# Substitutions in an antibody Fv against an ABM domain-containing protein

The target is an ABM domain-containing protein: MKKLSIIRFKPKPEHYGEFVKSLKHFISLPDRKGIVDSFIMTKDEEVFSIVVRHADQLESDSKQGVEYLNTVRHMLQEYNEIDRHTIPLTGDLVE

The starting Fv, with heavy (H:) and light (L:) chains each numbered sequentially: VH: QVQLVESGGGVVQPGGSLRLSCAASGFTFSSYSMHWVRQVPGKGLEWVAIIFADGDPTYYADSVQGRFTISRDNSKKTLFLRMNSLRAEDTAVYYCAKNLDEGKGGFYWGQGTLVTVSS VL: DIQMTQSPSTLSASVGDRVTITCRASQGIQKYLAWYQQKPGKAPKLLIYKASSLQSGVPSRFSGSGSGTEFTLTITSLQPEDFATYYCQQYYDSYTFGQGTKVEIK

The predicted pose of the binder on its target:
């Protein structure tokens, strides 16, 4: 059983290159088990991390994602007071 | 006016070590990410490393990963680059660079310091 | 990974000429591109950021345009102090620079 997550980020223009580099590094870390596929997409000023993973790894991978986010918040603009620096969307993968 | 003044360049043998310094003035040093960028004589420019405002994270170009260490002392407004296991291809003018103000991109550059790796 | 290719590598021009330099990225970088001027023995100086925004203190004869993969720097009336080497730089995914365009007196 697989989940698909789309995680939205809006980098500050002056840190855009650093953010993309850091995200590429994070998605390639070997200790992220259960990852089936991952992609980075950009549209307008936003960067989207797209991750397909096994459902039994969702909680662990989400915890790693929050830890990563906290290390890069200074590169990011806030969406609003509730979401802050990222807007996540996770659902079931339709195969 | 932003001023970045590099020092510590010189001639060193392959396998040697060197530490570069950059003295910063004219801006709130502790509020900005800082970079090293190098220019190989007669060739192009290559970004080397970044350190964020409070000292981490740090990121490096693949060509120097594991050999170079970027650091800063915000109280002394100084940026450092420790270079170990130097190779001939590390020969370049090394520039200290500052990110421009928010909403922009690109760098403000220091004067550069020459590092020559030669036997 | 993103390669930046400038053309021409060298350009001969006279004072008063209109000069155009192009920069091509190996993949789309939106507008995350900067232009620099460098004179011999000096550090690069920022001219343009975000492809078309003029840096403070840069003369209005300099302009930038483009997005995606194709970008241009234009000098509308070349002055004696504009003879230099010009570099483009992407900051979309890490940082990479073009190989430079040397503008020489004809």
């Amino acid at each position: 059983m697989k989940k698909l997550s789309i995680i939205r980020f809006k980098p500050k223009p002056e840190h855009y290159g650093e953010f993309v580099k850091s995200l590429k590094h994070f998605i390639s870390l070997p200790d992220r088990k259960g990852i089936v596929d991952s992609f980075i997409m950009t549209k307008d000023e936003e960067v989207f991390s797209i991750v397909v993973r096994h459902a039994d790894q969702l909680e662990s991978d989400s915890k790693q994602g929050v830890e990563y986010l906290n290390t890069v918040r200074h590169m990011l603009q806030e969406y609003n007071e509730i979401d802050r620096h990222t807007i996540p969307l996770t659902g079931d993968l339709v195969e | 006016q932003v001023q970045l003044v590099e020092s510590g360049g010189g001639v060193v043998q392959p396998g040697g070590s060197l530490r570069l310094s950059c003295a910063a003035s004219g801006f709130t040093f502790s509020s900005y990410s800082m970079h090293w960028v190098r220019q190989v004589p007669g060739k192009g420019l290559e970004w080397v490393a970044i350190i964020f405002a409070d000292g981490d994270p740090t990121y490096y170009a693949d060509s120097v990963q594991g050999r170079f260490t970027i650091s800063r002392d915000n109280s002394k407004k100084t940026l450092f680059l420790r270079m170990n296991s130097l190779r001939a291809e590390d020969t370049a003018v090394y520039y200290c660079a500052k990110n421009l103000d928010e909403g922009k991109g690109g760098f403000y550059w220091g004067q550069g310091t020459l590092v020559t790796v030669s036997s | 990974d993103i390669q930046m290719t400038q053309s021409p590598s060298t350009l001969s021009a006279s004072v008063g000429d209109r000069v155009t330099i192009t920069c091509r990225a190996s993949q789309g970088i939106q507008k995350y591109l900067a232009w620099y001027q460098q004179k011999p023995g000096k550090a690069p100086k920022l001219l343009i950021y975000k492809a078309s925004s003029l840096q403070s203190g840069v003369p209005s004869r300099f302009s930038g345009s483009g997005s995606g993969t194709e970008f241009t720097l234009t000098i509308t009336s070349l002055q004696p102090e504009d003879f230099a080497t010009y570099y483009c730089q992407q900051y979309y995914d890490s940082y990479t620079f073009g190989q430079g365009t040397k503008v020489e007196i004809k």

Every structure and binding effect described here is predicted by computation rather than measured.

## 1. CDR-L3

L:Tyr91Arg + L:Tyr92Phe + L:Asp93Pro ranks far worse than the starting design, which is retained. Originally, L:Tyr91 shares a backbone hydrogen bond with target Gly17, L:Tyr92 lies against target Tyr16 and Thr42, and L:Asp93 forms a salt bridge with target Lys24. The variant cannot be placed reliably. Proline removes the bridging charge and may distort the loop.

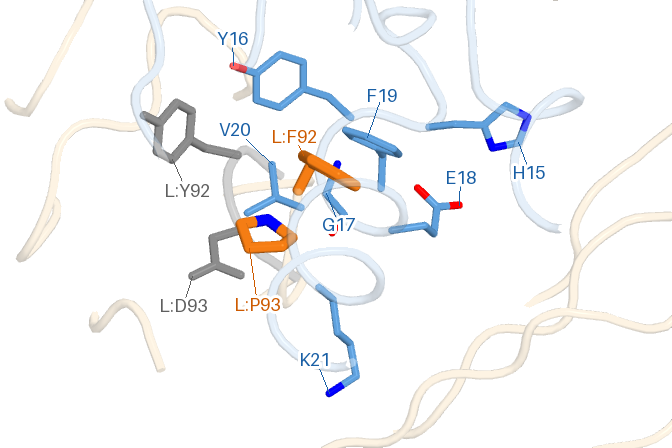
L:Tyr92Phe + L:Asp93Pro overlaid on the earlier pose near target Tyr16, Gly17 and Val20, with old side chains gray, new ones orange and target residues blue. Throughout, dashed lines are the polar contacts of just the one model drawn; the text goes by what most predictions agree on, which may be fewer bonds.

## 2. CDR-H3 and CDR-L3

H:Glu102Asn + L:Tyr92Phe ranks better and becomes the running best. H:Glu102 sits near the like charge of target Glu14, whereas asparagine makes no lasting contact. L:Phe92 gives up a hydrogen bond to target Thr42 but still packs against it and Tyr16, suggesting that the ring suffices. Reduced repulsion may help, although neither substitution is tested alone.

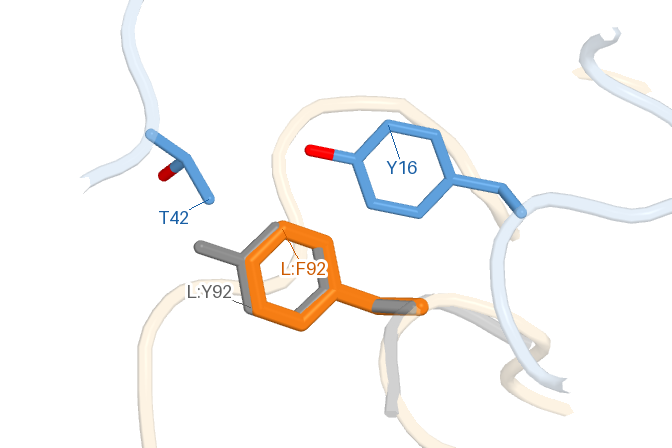
L:Tyr92Phe beside target Tyr16 and Thr42.

## 3. The heavy-chain loops and CDR-L1

Predicted affinity decreases sharply with H:Ser33Glu + H:Tyr59Phe + H:Leu100Phe + L:Tyr32Asp. In the running best, H:Tyr59 rests on target Lys21, Ser22 and Met75, and L:Tyr32 covers target Pro13 and Tyr16. No dependable binding mode emerges, perhaps because a small, charged aspartate is a poor partner for those two rings.

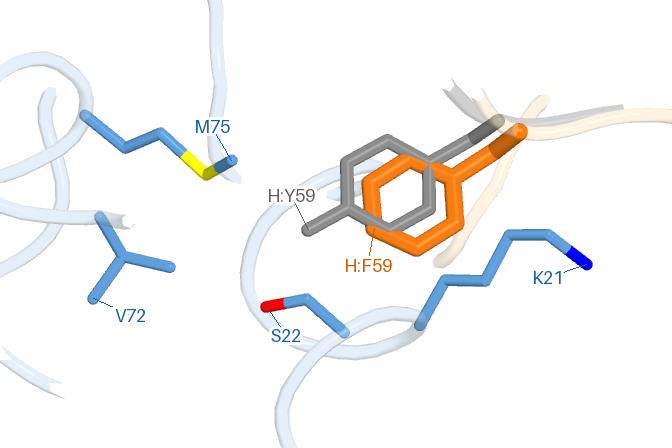
H:Tyr59Phe overlaid on the earlier pose, with target Lys21, Ser22 and Met75.

## 4. CDR-H2 and CDR-L1

H:Phe52Ile + H:Pro57Tyr + L:Tyr32Asn ranks far worse than variant 2. Beforehand, H:Phe52 spans target His15, Glu18, His74 and Met75, and H:Pro57 also meets His74. The new contacts are uncertain, but losing the rings of both H:Phe52 and L:Tyr32 plausibly removes too much packing surface.

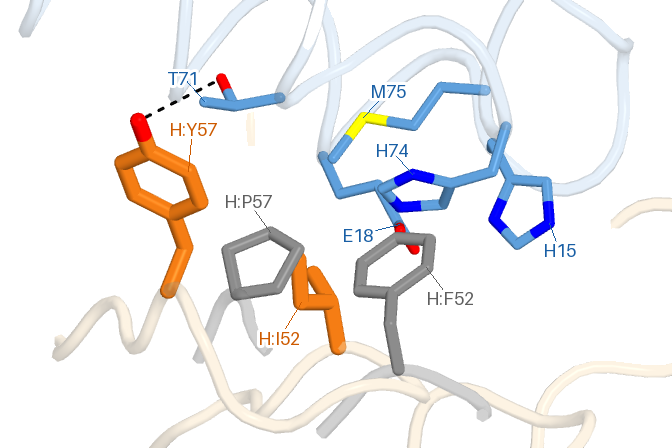
H:Phe52Ile + H:Pro57Tyr with target His15, Glu18, His74 and Met75.

## 5. CDR-H2 and CDR-H3

With H:Asp54Ile + H:Pro57Val + H:Leu100Glu, predicted affinity increases, and all three are carried forward. H:Ile54 packs against target His74, where aspartate has no stable contact. H:Val57 trades proline's contact with His74 for a graze of target Thr71, and H:Glu100, like leucine, only brushes target Glu14.

Nearby, H:Ser33 gains a hydrogen bond to target Glu18, H:Phe52 exchanges target His15 and His74 for Ser22, and H:Tyr59 exchanges target Met75 for His25. The benefit may come from this resettling as much as from any single side chain.

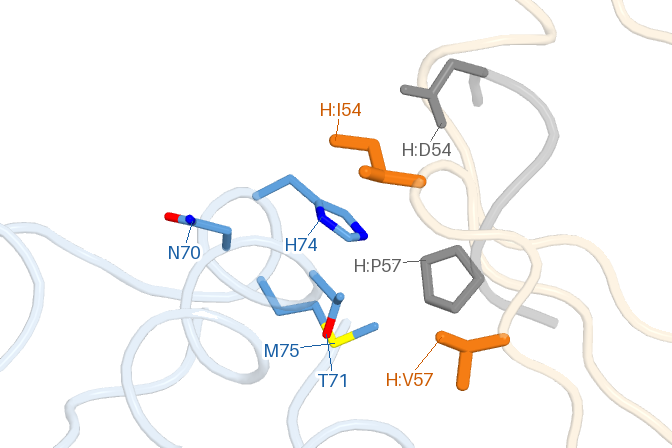
H:Asp54Ile + H:Pro57Val near target Asn70, Thr71, His74 and Met75.

## 6. CDR-H3 and CDR-L1

H:Gly105Asn + L:Tyr32Gln ranks far worse than variant 5, and its position on the target is unresolved. H:Gly105 skims target Glu14, where a side chain might crowd the loop. Polar glutamine probably replaces the tyrosine poorly against target Pro13 and Tyr16.

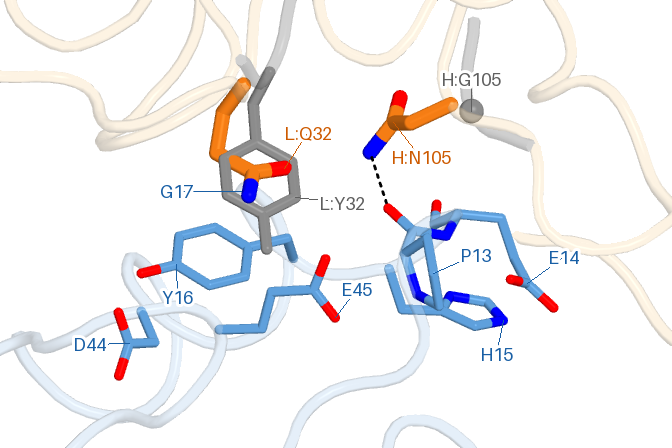
H:Gly105Asn + L:Tyr32Gln with target Pro13, Glu14 and Tyr16.

## 7. CDR-H1 and CDR-L3

H:Ser33Arg + L:Asp93Gly brings a large decrease in predicted affinity. It removes both the hydroxyl that bonds to target Glu18 and the carboxylate paired with target Lys24. Arginine could in principle pair with Glu18 but may be too bulky here; there is no trustworthy model of the complex to settle this.

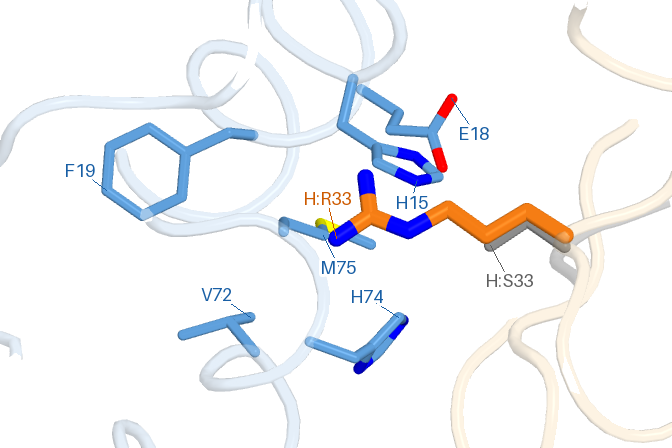
H:Ser33Arg overlaid on the earlier pose, near target His15, Glu18 and His74.

## 8. CDR-H2 and CDR-H3

The pair H:Tyr59Pro + H:Lys104Arg ranks far worse and yields no reliable placement. H:Tyr59 lies along target Lys21, Ser22 and His25, while H:Lys104 only grazes target Pro13 and Glu14. Proline is the likelier cause, since it constrains the backbone and lacks the reach to cover that helix face.

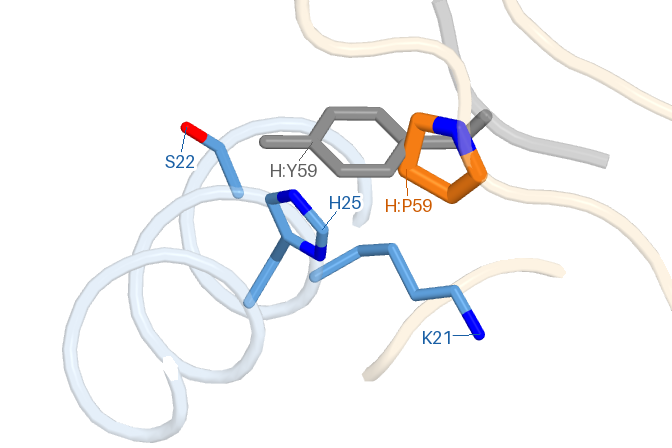
H:Tyr59Pro beside target Lys21, Ser22 and His25.

## 9. CDR-H2, CDR-H3 and CDR-L3

Predicted affinity decreases steeply for H:Ile54Thr + H:Asp101Pro + L:Tyr95Lys. In the running best, H:Ile54 meets target His74 and L:Tyr95 hydrogen-bonds to target Glu18. Although lysine offers a complementary charge, no convincing complex results. Lost nonpolar surface or a stiffened CDR-H3 could be responsible.

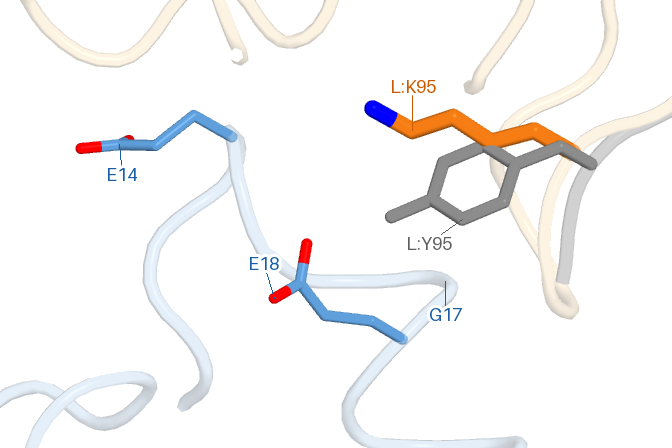
L:Tyr95Lys near target Glu14, Gly17 and Glu18.

## 10. CDR-H2, CDR-H3 and CDR-L3

H:Ile50Thr + H:Tyr59Phe + H:Asn102Glu + L:Tyr95Phe ranks better, replacing variant 5 as the running best. H:Thr50 loses isoleucine's contact with target Glu18, and L:Phe95 packs against Glu18 in place of hydrogen bonding. H:Phe59 keeps target Lys21, Ser22 and His25, so its hydroxyl seems dispensable.

The restored H:Glu102 rests against target Glu14, and H:Lys104 gains a backbone hydrogen bond to the same residue. Glutamate is evidently tolerated, which weakens charge relief as the explanation for variant 2.

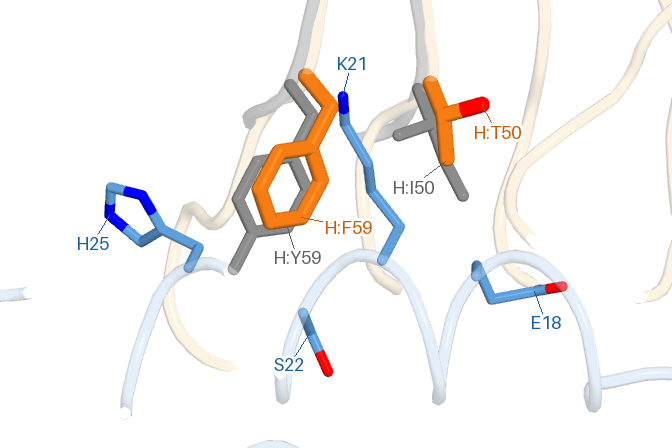
H:Ile50Thr + H:Tyr59Phe with target Glu18, Lys21, Ser22 and His25.

## 11. CDR-H3 and CDR-L2

H:Glu102Phe + H:Gly103Ser + H:Gly105Leu + L:Lys50Arg ranks far worse than variant 10. There, H:Glu102 and the backbone of H:Gly103 engage target Glu14, and L:Lys50 lies against target Pro13. The new arrangement is uncertain, but replacing both glycines may deny CDR-H3 the shape that presents its backbone to the target.

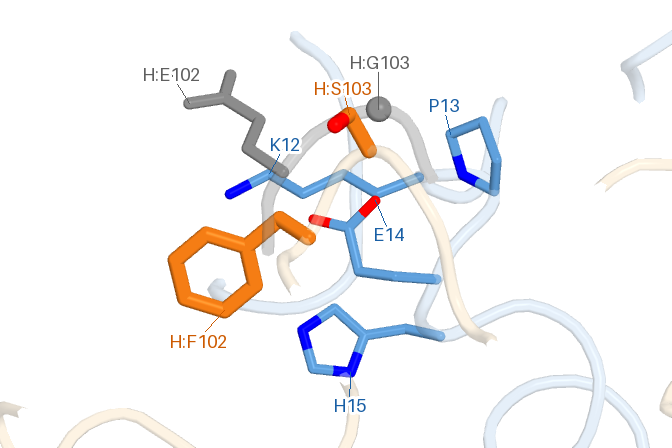
H:Glu102Phe + H:Gly103Ser overlaid on the earlier pose, beside target Lys12 to His15.

## 12. CDR-L1 and CDR-L3

L:Gln30Tyr + L:Tyr32Leu + L:Phe92Tyr leaves predicted affinity about unchanged and is not carried forward. L:Tyr30 packs against target Asp44 and Glu45 instead of bonding to the Asp44 backbone. L:Leu32 keeps target Tyr16 but loses Pro13, and L:Tyr92 regains the hydrogen bond to target Thr42. Elsewhere, H:Glu102 gains a salt bridge to target Lys12 while H:Lys104 loses its backbone bond. Gains and losses appear to cancel, and nonpolar leucine seems an acceptable replacement for L:Tyr32.

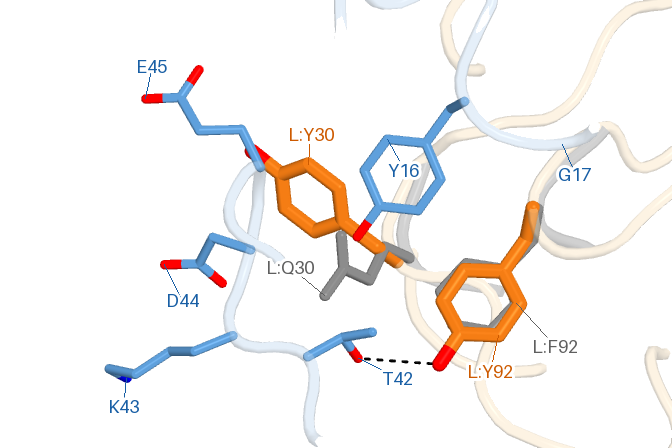
L:Gln30Tyr + L:Phe92Tyr with target Tyr16, Thr42, Asp44 and Glu45.

## 13. CDR-H1 and CDR-H3

With H:His35Ser + H:Glu102Asp, predicted affinity decreases greatly, and the Fv has no well-defined placement. Both substitutions shorten a side chain: H:His35 only brushes target Glu18, and H:Glu102 lies against target Glu14. These modest contacts do not explain so large a loss.

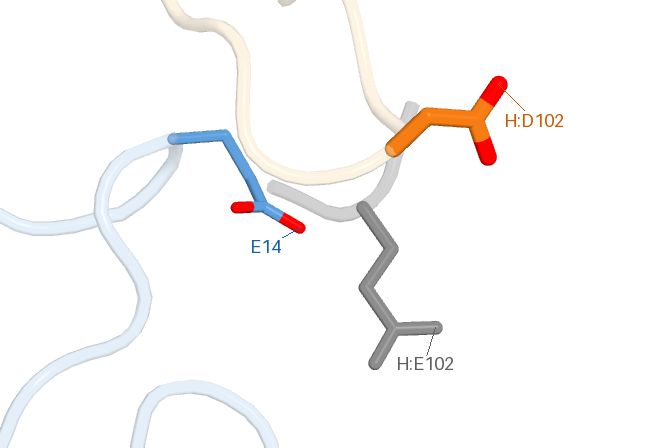
H:Glu102Asp beside target Glu14.

## 14. CDR-H2 and CDR-L3

The combination H:Ile54Val + L:Phe92Tyr + L:Asp93Gly + L:Phe95Leu ranks far worse, and its contacts cannot be assigned. L:Tyr92 is tolerated in variant 12, and H:Ile54 now only skims the target. Suspicion therefore falls on losing L:Asp93 from target Val20 and Lys24, or the L:Phe95 ring from target Glu18.

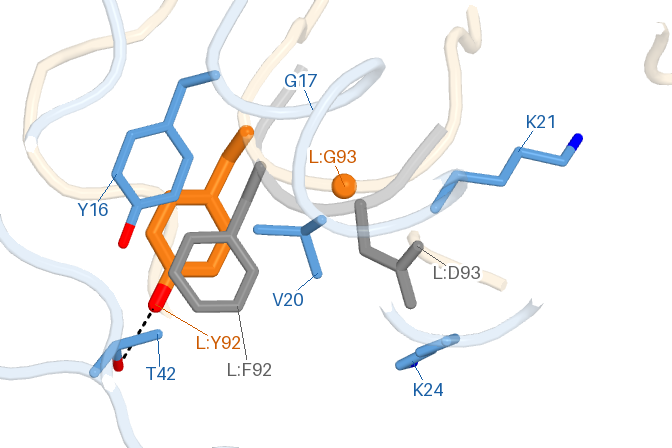
L:Phe92Tyr + L:Asp93Gly near target Tyr16, Val20, Lys24 and Thr42.

## 15. CDR-H2, CDR-H3 and CDR-L3

Predicted affinity decreases substantially with H:Ala53Gly + H:Phe59Met + H:Asn99Ile + L:Phe92Met. Each methionine covers less than the ring it replaces: H:Met59 loses target His25, and L:Met92 loses target Thr42. H:Ile99 touches target Glu14 but cannot reproduce asparagine's hydrogen bonds to the Glu14 backbone and to Glu18. H:Lys104 also loses its backbone bond, so the damage is probably cumulative.

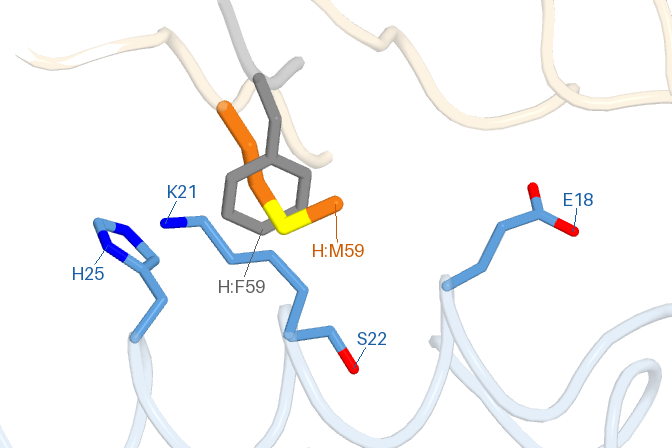
H:Phe59Met with target Glu18, Lys21, Ser22 and His25.

## 16. The heavy-chain loops

H:Ser33Asn + H:Phe52Ile + H:Phe59Gly + H:Asp101Glu ranks far worse. H:Asn33 keeps the hydrogen bond to target Glu18 and adds others to His15 and His74. However, H:Ile52 leaves target Glu18 and Ser22, touching only His74 and Met75, and H:Gly59 scarcely reaches target Lys21. The added polar contacts apparently cannot compensate for the missing aromatic packing.

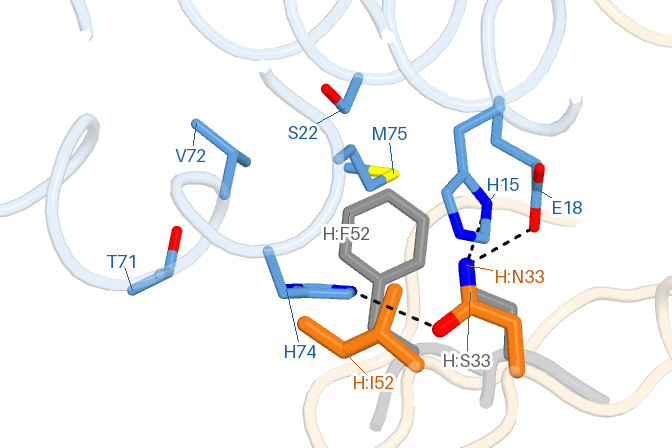
H:Ser33Asn + H:Phe52Ile among target His15, Glu18, His74 and Met75.

## The resulting design

Variant 10 is the best overall and ranks far better than the start, with moderate confidence in its predicted interface. Its net substitutions are H:Ile50Thr + H:Asp54Ile + H:Pro57Val + H:Tyr59Phe + H:Leu100Glu + L:Tyr92Phe + L:Tyr95Phe.

Its sequence: VH: QVQLVESGGGVVQPGGSLRLSCAASGFTFSSYSMHWVRQVPGKGLEWVATIFAIGDVTFYADSVQGRFTISRDNSKKTLFLRMNSLRAEDTAVYYCAKNEDEGKGGFYWGQGTLVTVSS VL: DIQMTQSPSTLSASVGDRVTITCRASQGIQKYLAWYQQKPGKAPKLLIYKASSLQSGVPSRFSGSGSGTEFTLTITSLQPEDFATYYCQQYFDSFTFGQGTKVEIK

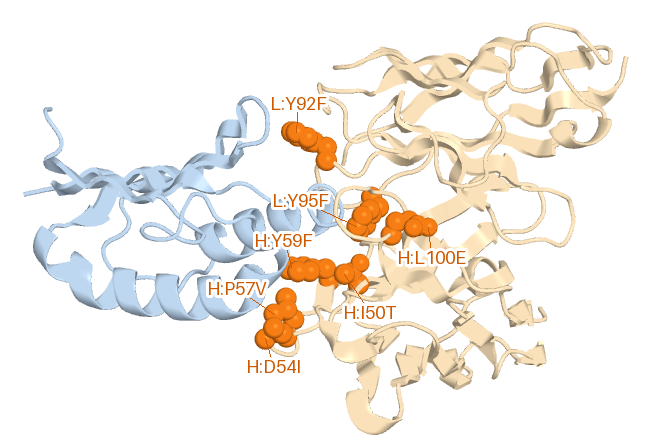
The whole final complex, with the target pale blue, the binder pale orange and side chains that differ from the start as orange spheres.

## What the predictions favor

Because every variant combines substitutions, preferences at single positions are inferences. The predictions favor aromatic packing along the target helix from Tyr16 to His25: H:Phe52 against Glu18 and Ser22, H:Phe59 against Lys21, Ser22 and His25, L:Phe92 against Tyr16, and L:Phe95 against Glu18. Tyrosine also serves at the last three positions. Target Tyr16 further suits L:Tyr32 or L:Leu32, and nonpolar H:Ile54 and H:Val57 suit the surface around target Thr71 and His74.

The favored polar contacts are small side chains, H:Ser33 and H:Asn99, bonding to target Glu18, acidic L:Asp93 pairing with target Lys24, and a CDR-H3 that keeps its glycines and bonds through its backbone to target Glu14.

The predictions disfavor combinations that strip the ring from H:Phe52, H:Phe59, L:Phe92 or L:Phe95, replace L:Tyr32 with an acid or amide, enlarge H:Ser33 or the CDR-H3 glycines, or exchange L:Asp93 for glycine or proline.